# Substitutions in an antibody Fv against a bacterial HPt domain-containing protein

The target was a bacterial HPt domain-containing protein.

Target sequence: MEDNLNIPEDPFVRELLPEFVDTWIDDLKSQYKKLIDEQKSEELYRMAHTLKGSCYQFGMNEVGDLGIQIMGFAKEKNWEKAAEMEPILISHFEKLKEYLIVNNLYF

Starting VH and VL, each numbered sequentially: VH: EVQLVQSGAEVKKPGESLKISCKGSGYTSTLDFIGWVRQMPGKGLEWMGIIDINRSAIRYSPSFQGQVTISADKSITTAYLQWSSLKASDTAMYYCARMGEDFKKFYWGQGTLVTVSS VL: DIVMTQTPLSSPVTLGQPASISCRSSQSFVSIHGSLFFSWLQQRPGQPPRLLIYDISIRDSGVPDRFSGSGAGTDFTLKISRVEAEDVGVYYCMQNVNFKWTFGGGTKVEIK

Backbone model:
């Protein structure tokens, strides 16, 4: 994870990273499991689509690719596979946040 | 419901300064992107730049870098476009548009007509 | 930087007949990241632009189903299956990859 972490060089993107990472951690912790438990396939698909697009824009391509997989799970109503992704997603964003904090890129 | 309300039309002379505004309402978001777009009379749409209101992170189109100043006041959810010295060629309609954090939806303001003439 | 080229520049159409508008981008921005940052805008006379289609093919809320978008790679199309009087205006394609916005030159749809 840390060896593959590529912080974008774009100053505009770098300035937005703290807000980006905090928003996703909050949304994933508060909404992801809830959508699965309530079997809201359309809303999970939309969340995953937003994850995909926003992660690609912020240079988190691996998480964007996971978003594509989750869009598929949501469409198939594969709740078990979707649920397995929650800790993986949160871990990616928490590692990014820790990197930002350690390198004085978070505030 | 998302609304963007721009300040009123302006009639100015060359060399004068101007600051126009775009106030958003009807949404809650930690990422709040406002883009500015110029439309010269009878012409198409030209992107001028984008700002995230909450962090005041700004990107200018290369054509407009150094020509205008984009800014924001997050306490009133407002983005600004500013000229220090207007030219007649700045005569145009200026739109703001909001791009949400999902990068999918675009909500447009009503436009501000700026007329610069002697 | 991405250039968006629209054809035709003008599309006069008889009421109730179809219209088709093409947009070509100088670079593919779909295949690089698997994400869609392409949209269509409508600008009626004297009005601001309005979002019609986002993510290539998804209609915005309140957009009639006579509007459809399609495309892949560098080639994108907006179709109006049966043009109505309220559809008169200029249509723009748009992309917003990497927080940089690019518009096509516009296509004027008119009733003849």
């Amino acid at each position: 994870m840390e060896d593959n972490l590529n912080i974008p060089e774009d100053p505009f993107v770098r300035e937005l990273l703290p807000e980006f990472v905090d928003t996703w951690i909050d949304d994933l912790k508060s909404q992801y499991k809830k959508l699965i438990d309530e079997q809201k396939s359309e809303e999970l698909y939309r969340m995953a689509h937003t994850l995909k697009g926003s992660c690609y824009q912020f240079g988190m391509n691996e998480v964007g690719d996971l978003g594509i997989q989750i869009m598929g799970f949501a469409k198939e109503k594969n709740w078990e596979k979707a649920a397995e992704m929650e800790p993986i997603l949160i871990s990616h964003f928490e590692k990014l946040k820790e990197y930002l904090i350690v390198n004085n890129l978070y505030f | 419901e998302v609304q963007l309300v721009q300040s009123g039309a302006e009639v100015k002379k060359p060399g004068e300064s101007l600051k126009i505004s775009c106030k958003g309402s009807g949404y809650t978001s930690t990422l709040d992107f406002i883009g500015w777009v110029r439309q010269m009379p009878g012409k198409g749409l030209e992107w001028m730049g984008i700002i995230d209101i909450n962090r005041s992170a700004i990107r200018y189109s290369p054509s407009f870098q150094g020509q205008v100043t984009i800014s924001a006041d997050k306490s009133i959810t407002t983005a600004y476009l500013q000229w220090s010295s207007l030219k007649a060629s700045d005569t145009a309609m200026y739109y703001c548009a909001r791009m949400g954090e999902d990068f999918k939806k675009f909500y447009w303001g009503q436009g501000t007509l700026v007329t610069v003439s002697s | 930087d991405i250039v968006m080229t629209q054809t035709p520049l003008s599309s006069p159409v008889t009421l109730g007949q179809p219209a088709s508008i093409s947009c070509r981008s100088s670079q593919s921005f779909v295949s690089i990241h698997g994400s869609l940052f392409f949209s269509w805008l409508q600008q009626r006379p004297g009005q601001p632009p309005r979002l019609l289609i986002y993510d290539i093919s998804i209609r915005d809320s309140g957009v009639p189903d006579r509007f459809s978008g399609s495309g892949a790679g560098t080639d994108f199309t907006l179709k109006i299956s049966r043009v109505e009087a309220e559809d008169v205006g200029v249509y723009y394609c748009m992309q917003n990859v990497n927080f940089k916005w690019t518009f096509g030159g516009g296509t004027k749809v008119e009733i003849k």

Every structure and binding outcome here came from prediction, and none was measured.

## Step 1: tyrosine in place of VH Lys104, phenylalanine in place of VL His33, serine in place of VL Asp55

Before these substitutions, VH Lys104 and VL Asp55 hydrogen-bonded to target His49, and VL His33 touched target Tyr56. The triply substituted binder was predicted to grip about as tightly, so the parent sequence stayed. The new rings covered target His49, Gly53, Tyr56 and Asn61, perhaps offsetting both lost hydrogen bonds.

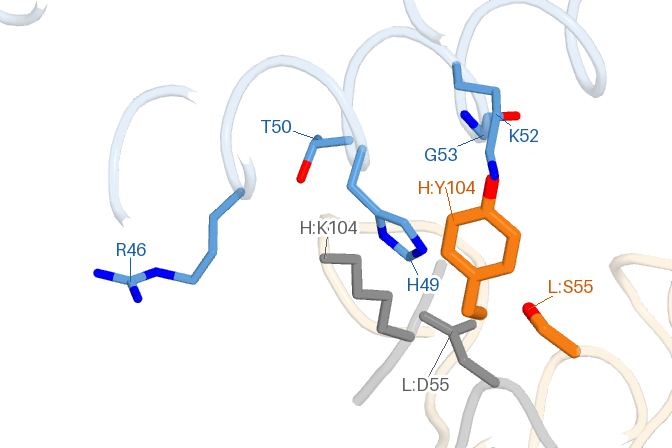
VH Tyr104 and VL Ser55 (orange) overlay the old side chains (gray) near target His49 and Gly53 (blue). Dashes in these pictures mark polar contacts in a single prediction; the text follows the consensus of the predictions, so the two can differ.

## Step 2: glutamate in place of VH Asp52

The aspartate lay against target Leu16, near the like-charged Glu19. Against the parent sequence, glutamate was predicted to give a better binder, and it was kept. Its contacts were unchanged, but VH Leu31 gained target Phe20 and Phe58. That packing may have outweighed two lost hydrogen bonds to target His49.

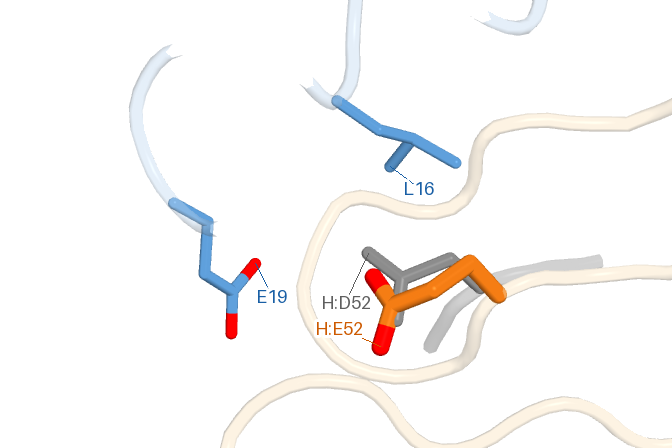
Glutamate in place of VH Asp52, beside target Leu16 and Glu19.

## Step 3: tyrosine in place of VH Leu31

The leucine nestled among target Leu16, Glu19, Phe20 and Phe58. Tyrosine made for a worse predicted binder and was dropped. It kept most of that packing and hydrogen-bonded to the target backbone, but a large ring with a polar tip may have suited this greasy patch poorly.

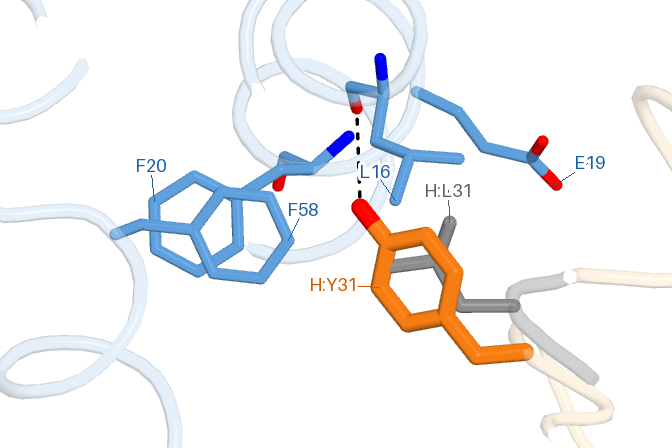
Tyrosine in place of VH Leu31, among target Leu16, Phe20 and Phe58.

## Step 4: aspartate in place of VH Leu31, tryptophan in place of VH Phe103, threonine in place of VL Val97

VH Leu31 occupied the greasy patch, VH Phe103 covered target Ser54, Gln57 and Phe58, and VL Val97 grazed target Gln57. This form was predicted to grip far less tightly and was discarded. Tryptophan and threonine preserved their positions' contacts. Aspartate lost the packing and brought negative charge near target Glu19, making it the likeliest cause, though it was not tested alone.

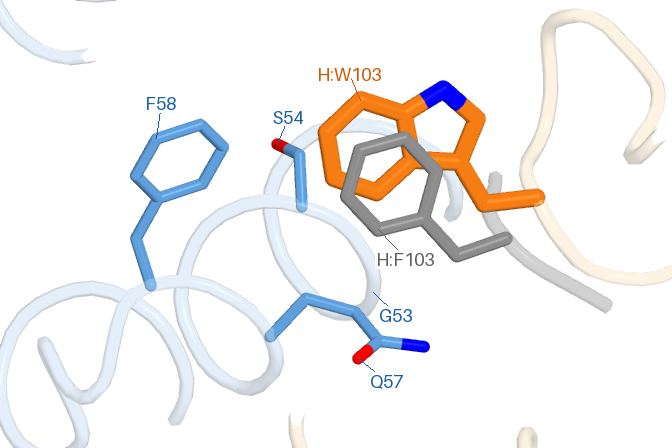
Tryptophan in place of VH Phe103, by target Ser54, Gln57 and Phe58.

## Step 5: leucine in place of VL Asn96

The asparagine's backbone hydrogen-bonded to target Gln57. Leucine was predicted to leave binding essentially unchanged and was not adopted. It added packing against Gln57 and kept the backbone bond, which probably needed no particular side chain.

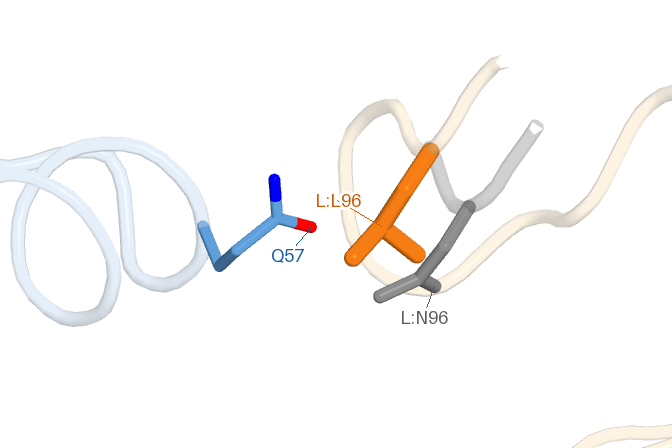
Leucine in place of VL Asn96, beside target Gln57.

## Step 6: aspartate, lysine, glycine and arginine in place of VH Glu52, Arg55, Phe103 and Lys105, respectively

VH Glu52 and Arg55 touched target Leu16, and the arginine also bonded to target Glu15, Glu19 and Phe107. VH Phe103 covered target Ser54, Gln57 and Phe58, while VH Lys105 had no steady partner. The set made for a worse predicted binder and was dropped. Glycine gave up the ring's packing, lysine lost the Glu19 salt bridge, and aspartate reversed step 2. Any of these could have contributed.

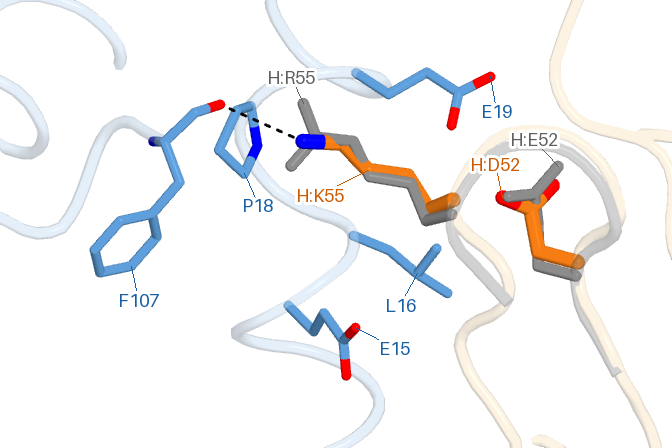
Lysine and aspartate in place of VH Arg55 and Glu52, near target Leu16, Glu19 and Phe107.

## Step 7: lysine in place of VH Arg55

The arginine paired with target Glu19 and bonded to the Glu15 and Phe107 backbones. The lysine form was predicted to grip about as tightly, and the parent sequence stood. Only its packing against target Leu16 remained, suggesting that those polar links added little.

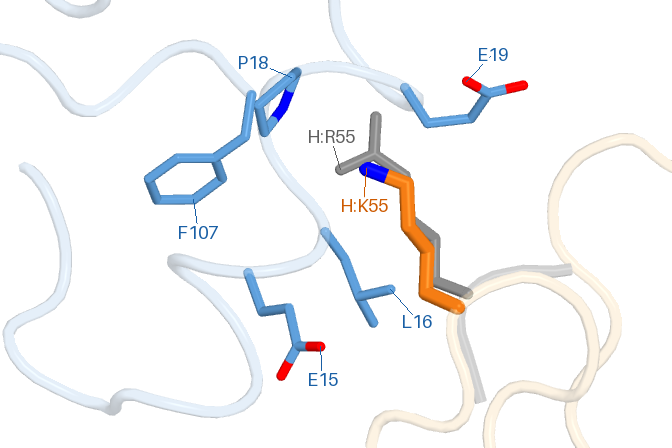
Lysine in place of VH Arg55, near target Glu15, Leu16, Glu19 and Phe107.

## Step 8: glutamate in place of VH Leu31, glycine in place of VH Ala57, asparagine in place of VL Gly34

VH Leu31 sat in the greasy patch, VH Ala57 touched target Phe12, Glu15 and Leu16, and VL Gly34 made no lasting contact. These substitutions were predicted to leave a far poorer binder and were rejected. Both VH positions now only skimmed the target, and VH Thr30 lost its contacts, so reduced packing was a plausible cause.

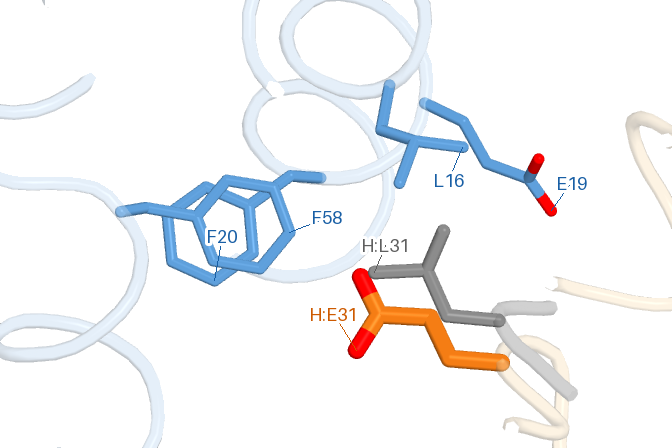
Glutamate in place of VH Leu31, near target Glu19, Phe20 and Phe58.

## Step 9: leucine in place of VH Glu52

The glutamate rested on target Leu16, close to Glu19. Leucine made for a worse predicted binder and was dropped. It touched both residues without the charge repulsion, but VH Leu31 lost target Phe58 and VH Phe33 lost target Phe12. Disturbing the neighbors may have cost more than removing the charge gained.

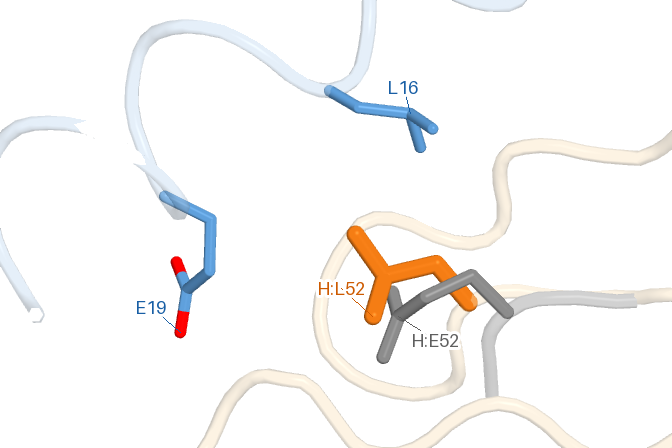
Leucine in place of VH Glu52, beside target Leu16 and Glu19.

## Step 10: serine and histidine in place of VH Asp102 and Phe103, methionine and glutamate in place of VL Phe37 and Phe99

VH Asp102 touched target His49, and all three phenylalanines lay against target Gln57. This form was predicted to grip far less tightly and was discarded. It could not be placed reliably on the target, so its contacts were unknown. Removing three hydrophobic rings may have dismantled the interface's core.

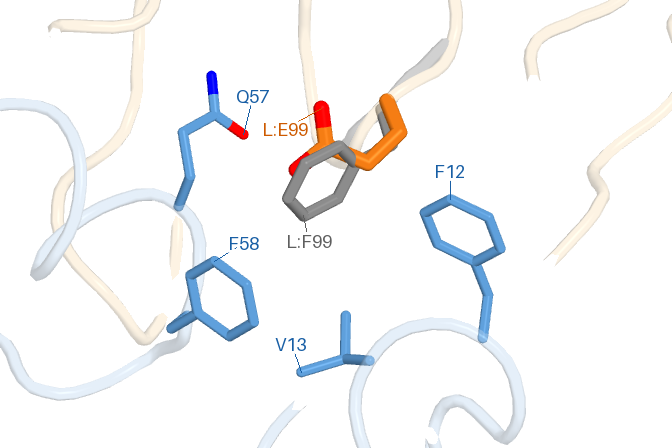
Glutamate in place of VL Phe99, laid onto the earlier pose near target Phe12, Val13, Gln57 and Phe58.

## Step 11: arginine in place of VL Phe99

The ring sat among target Phe12, Val13, Gln57 and Phe58. Arginine alone was predicted to leave a far poorer binder and was rejected. Again no dependable binding arrangement emerged, probably because this largely nonpolar site could not accommodate a charge.

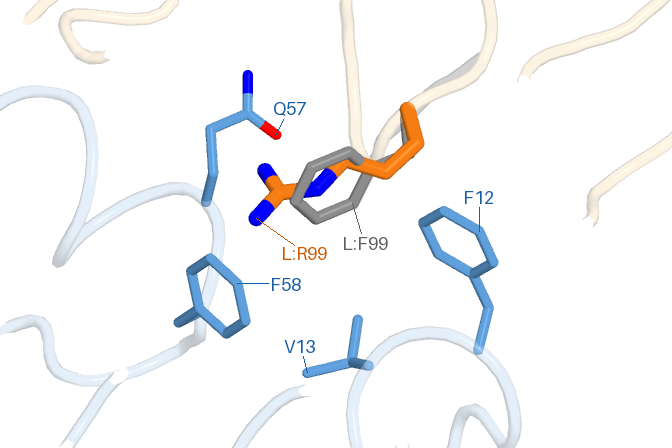
Arginine in place of VL Phe99, laid onto the earlier pose near target Phe12, Val13, Gln57 and Phe58.

## Step 12: lysine in place of VH Phe33

The phenylalanine covered target Phe12 and Leu16. Lysine made for a worse predicted binder and was dropped. It found no stable partner, presumably because its charge favored water over these hydrophobic side chains.

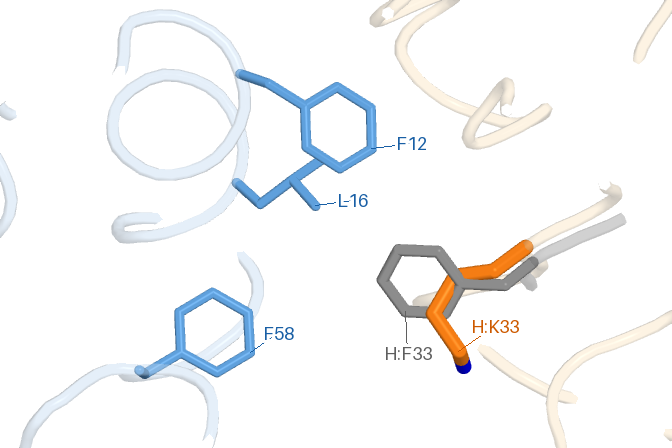
Lysine in place of VH Phe33, near target Phe12 and Leu16.

## Step 13: serine in place of VH Leu31

The leucine reached target Leu16, Glu19, Phe20 and Phe58. The serine form was predicted to grip less tightly and was set aside. Serine merely brushed Glu19 and seemed too small and polar to fill the patch.

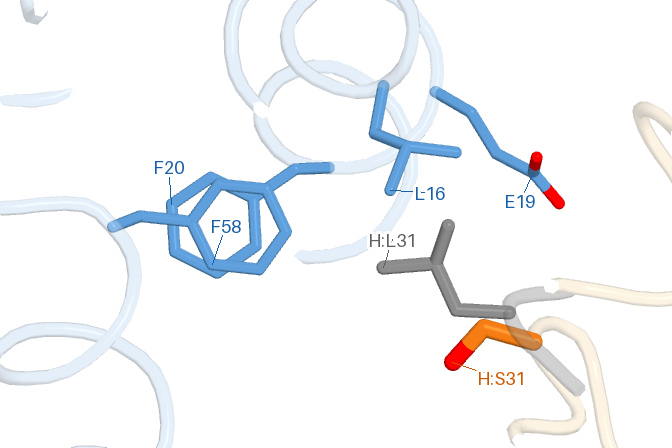
Serine in place of VH Leu31, near target Leu16, Glu19, Phe20 and Phe58.

## Step 14: valine, aspartate and threonine in place of VH Ala57, Glu101 and Lys104, glycine in place of VL Asn96

VH Ala57 touched target Phe12, Glu15 and Leu16, and VH Glu101 grazed target Thr50 and Ser54. VH Lys104 lay on target His49 near Lys52, while VL Asn96 bonded to target Gln57. Together the substitutions were predicted to give a better binder, and all were kept. Valine and glycine retained their positions' contacts, and VL Asp55 regained its bond to target His49. Valine's extra bulk or threonine's relief of lysine–lysine repulsion may have helped, but neither was isolated.

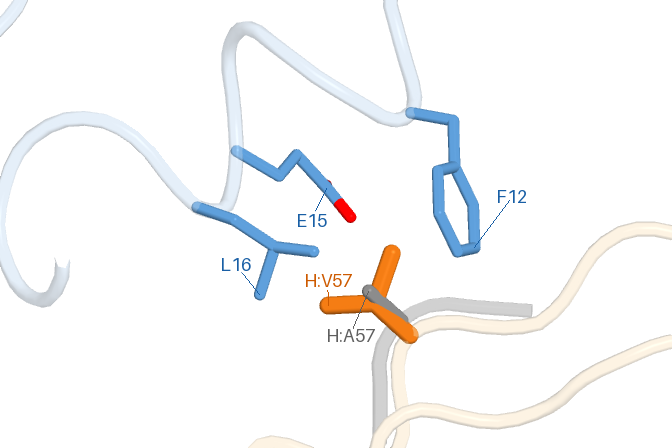
Valine in place of VH Ala57, by target Phe12, Glu15 and Leu16.

## Step 15: tyrosine in place of VL Leu36

The leucine had no persistent target contact. Tyrosine made for an essentially unchanged predicted binder and was not kept. It reached target Lys52 and Tyr56, but these contacts apparently added little.

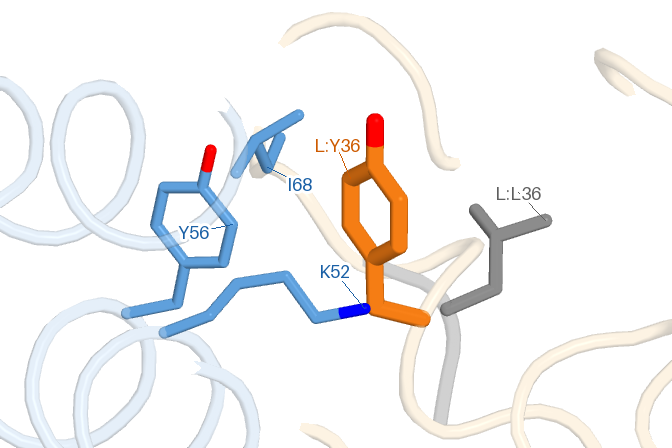
Tyrosine in place of VL Leu36, near target Lys52 and Tyr56.

## Step 16: glycine in place of VL His33, tyrosines in place of VL Leu36 and Val97

VL His33 touched target Tyr56 and bonded to Asp65, VL Leu36 lacked a steady partner, and VL Val97 grazed target Gln57. This form was predicted to grip about as tightly, so the parent sequence stayed. VL Tyr36 met target Lys52 and Ile68, possibly balancing the histidine's lost contacts.

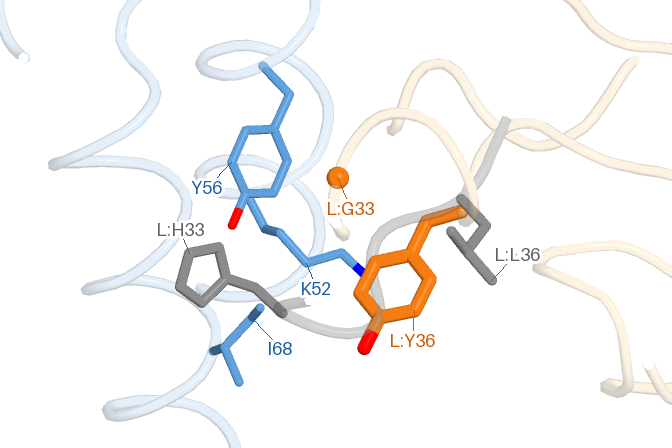
Glycine and tyrosine in place of VL His33 and Leu36, near target Lys52, Tyr56 and Ile68, with the old binder laid onto the new pose.

## Step 17: isoleucine in place of VH Arg59, tyrosine in place of VH Asp101, arginine in place of VL Gly34

VH Arg59 formed a salt bridge with target Asp10 and leaned on Phe12, while the other two made little or no contact. The set was predicted to leave a poorer binder and was dropped. Isoleucine kept Phe12 but lost the bridge, and VL Asp55 lost its bond to target His49. Either loss may have mattered.

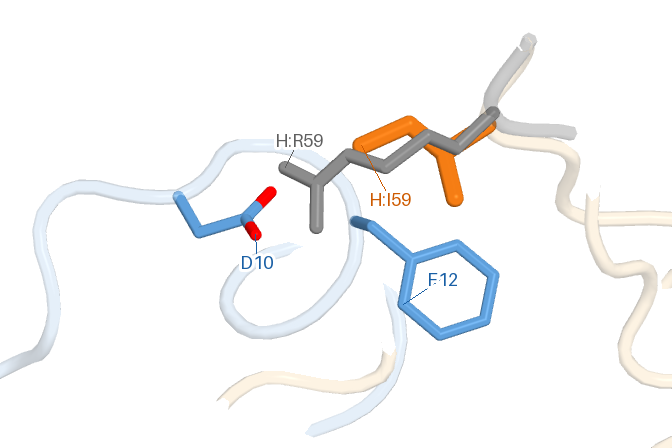
Isoleucine in place of VH Arg59, near target Asp10 and Phe12.

## Step 18: threonine in place of VH Ile58, lysine in place of VH Arg59, proline in place of VL Gly96

VH Ile58 brushed target Phe12, VH Arg59 paired with target Asp10, and the VL Gly96 backbone bonded to target Gln57. The substitutions made for a better predicted binder and were kept. All those contacts persisted, so they did not explain the gain. Proline may have stiffened its loop, but it was not tested alone.

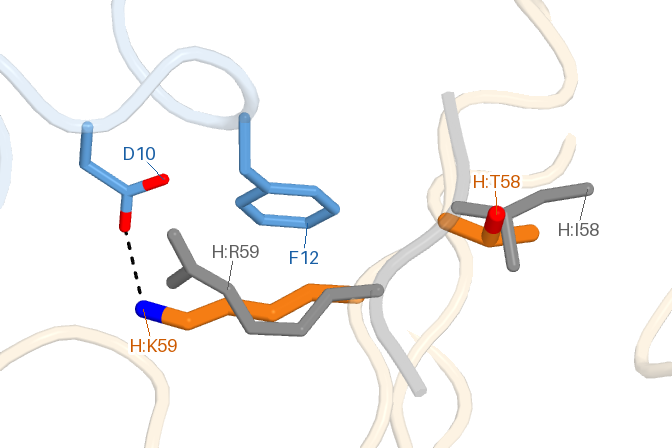
Threonine and lysine in place of VH Ile58 and Arg59, near target Asp10 and Phe12.

## The final design and what the predictions favored

Step 18 gave the best design, with a confidently modelled interface and far better predicted binding than the start. It carried VH Glu52, Val57, Thr58, Lys59, Asp101 and Thr104, and VL Pro96.

Final sequence: VH: EVQLVQSGAEVKKPGESLKISCKGSGYTSTLDFIGWVRQMPGKGLEWMGIIEINRSVTKYSPSFQGQVTISADKSITTAYLQWSSLKASDTAMYYCARMGDDFTKFYWGQGTLVTVSS VL: DIVMTQTPLSSPVTLGQPASISCRSSQSFVSIHGSLFFSWLQQRPGQPPRLLIYDISIRDSGVPDRFSGSGAGTDFTLKISRVEAEDVGVYYCMQPVNFKWTFGGGTKVEIK

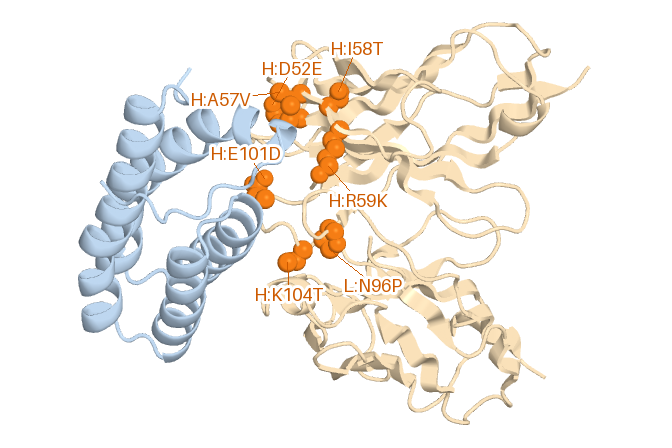
The final complex, with the target pale blue, the binder pale orange and changed side chains as orange spheres.

The predictions favored hydrophobic cover over target Phe12, Val13, Leu16, Phe20 and Phe58. Single substitutions supported phenylalanine at VL 99 and VH 33, and leucine at VH 31. VH Phe103 and VL Phe37 flanked target Gln57, although they were changed only in combinations. Around this core, the predictions preferred glutamate at VH 52 and, less certainly, a small hydrophobic residue at VH 57, a positive charge at VH 59 facing target Asp10, and backbone bonds from VL 96 and 98 to target Gln57.

The changes to avoid were charges in the hydrophobic core and either serine or tyrosine at VH 31. Extra contacts around target Tyr56 brought no clear predicted gain.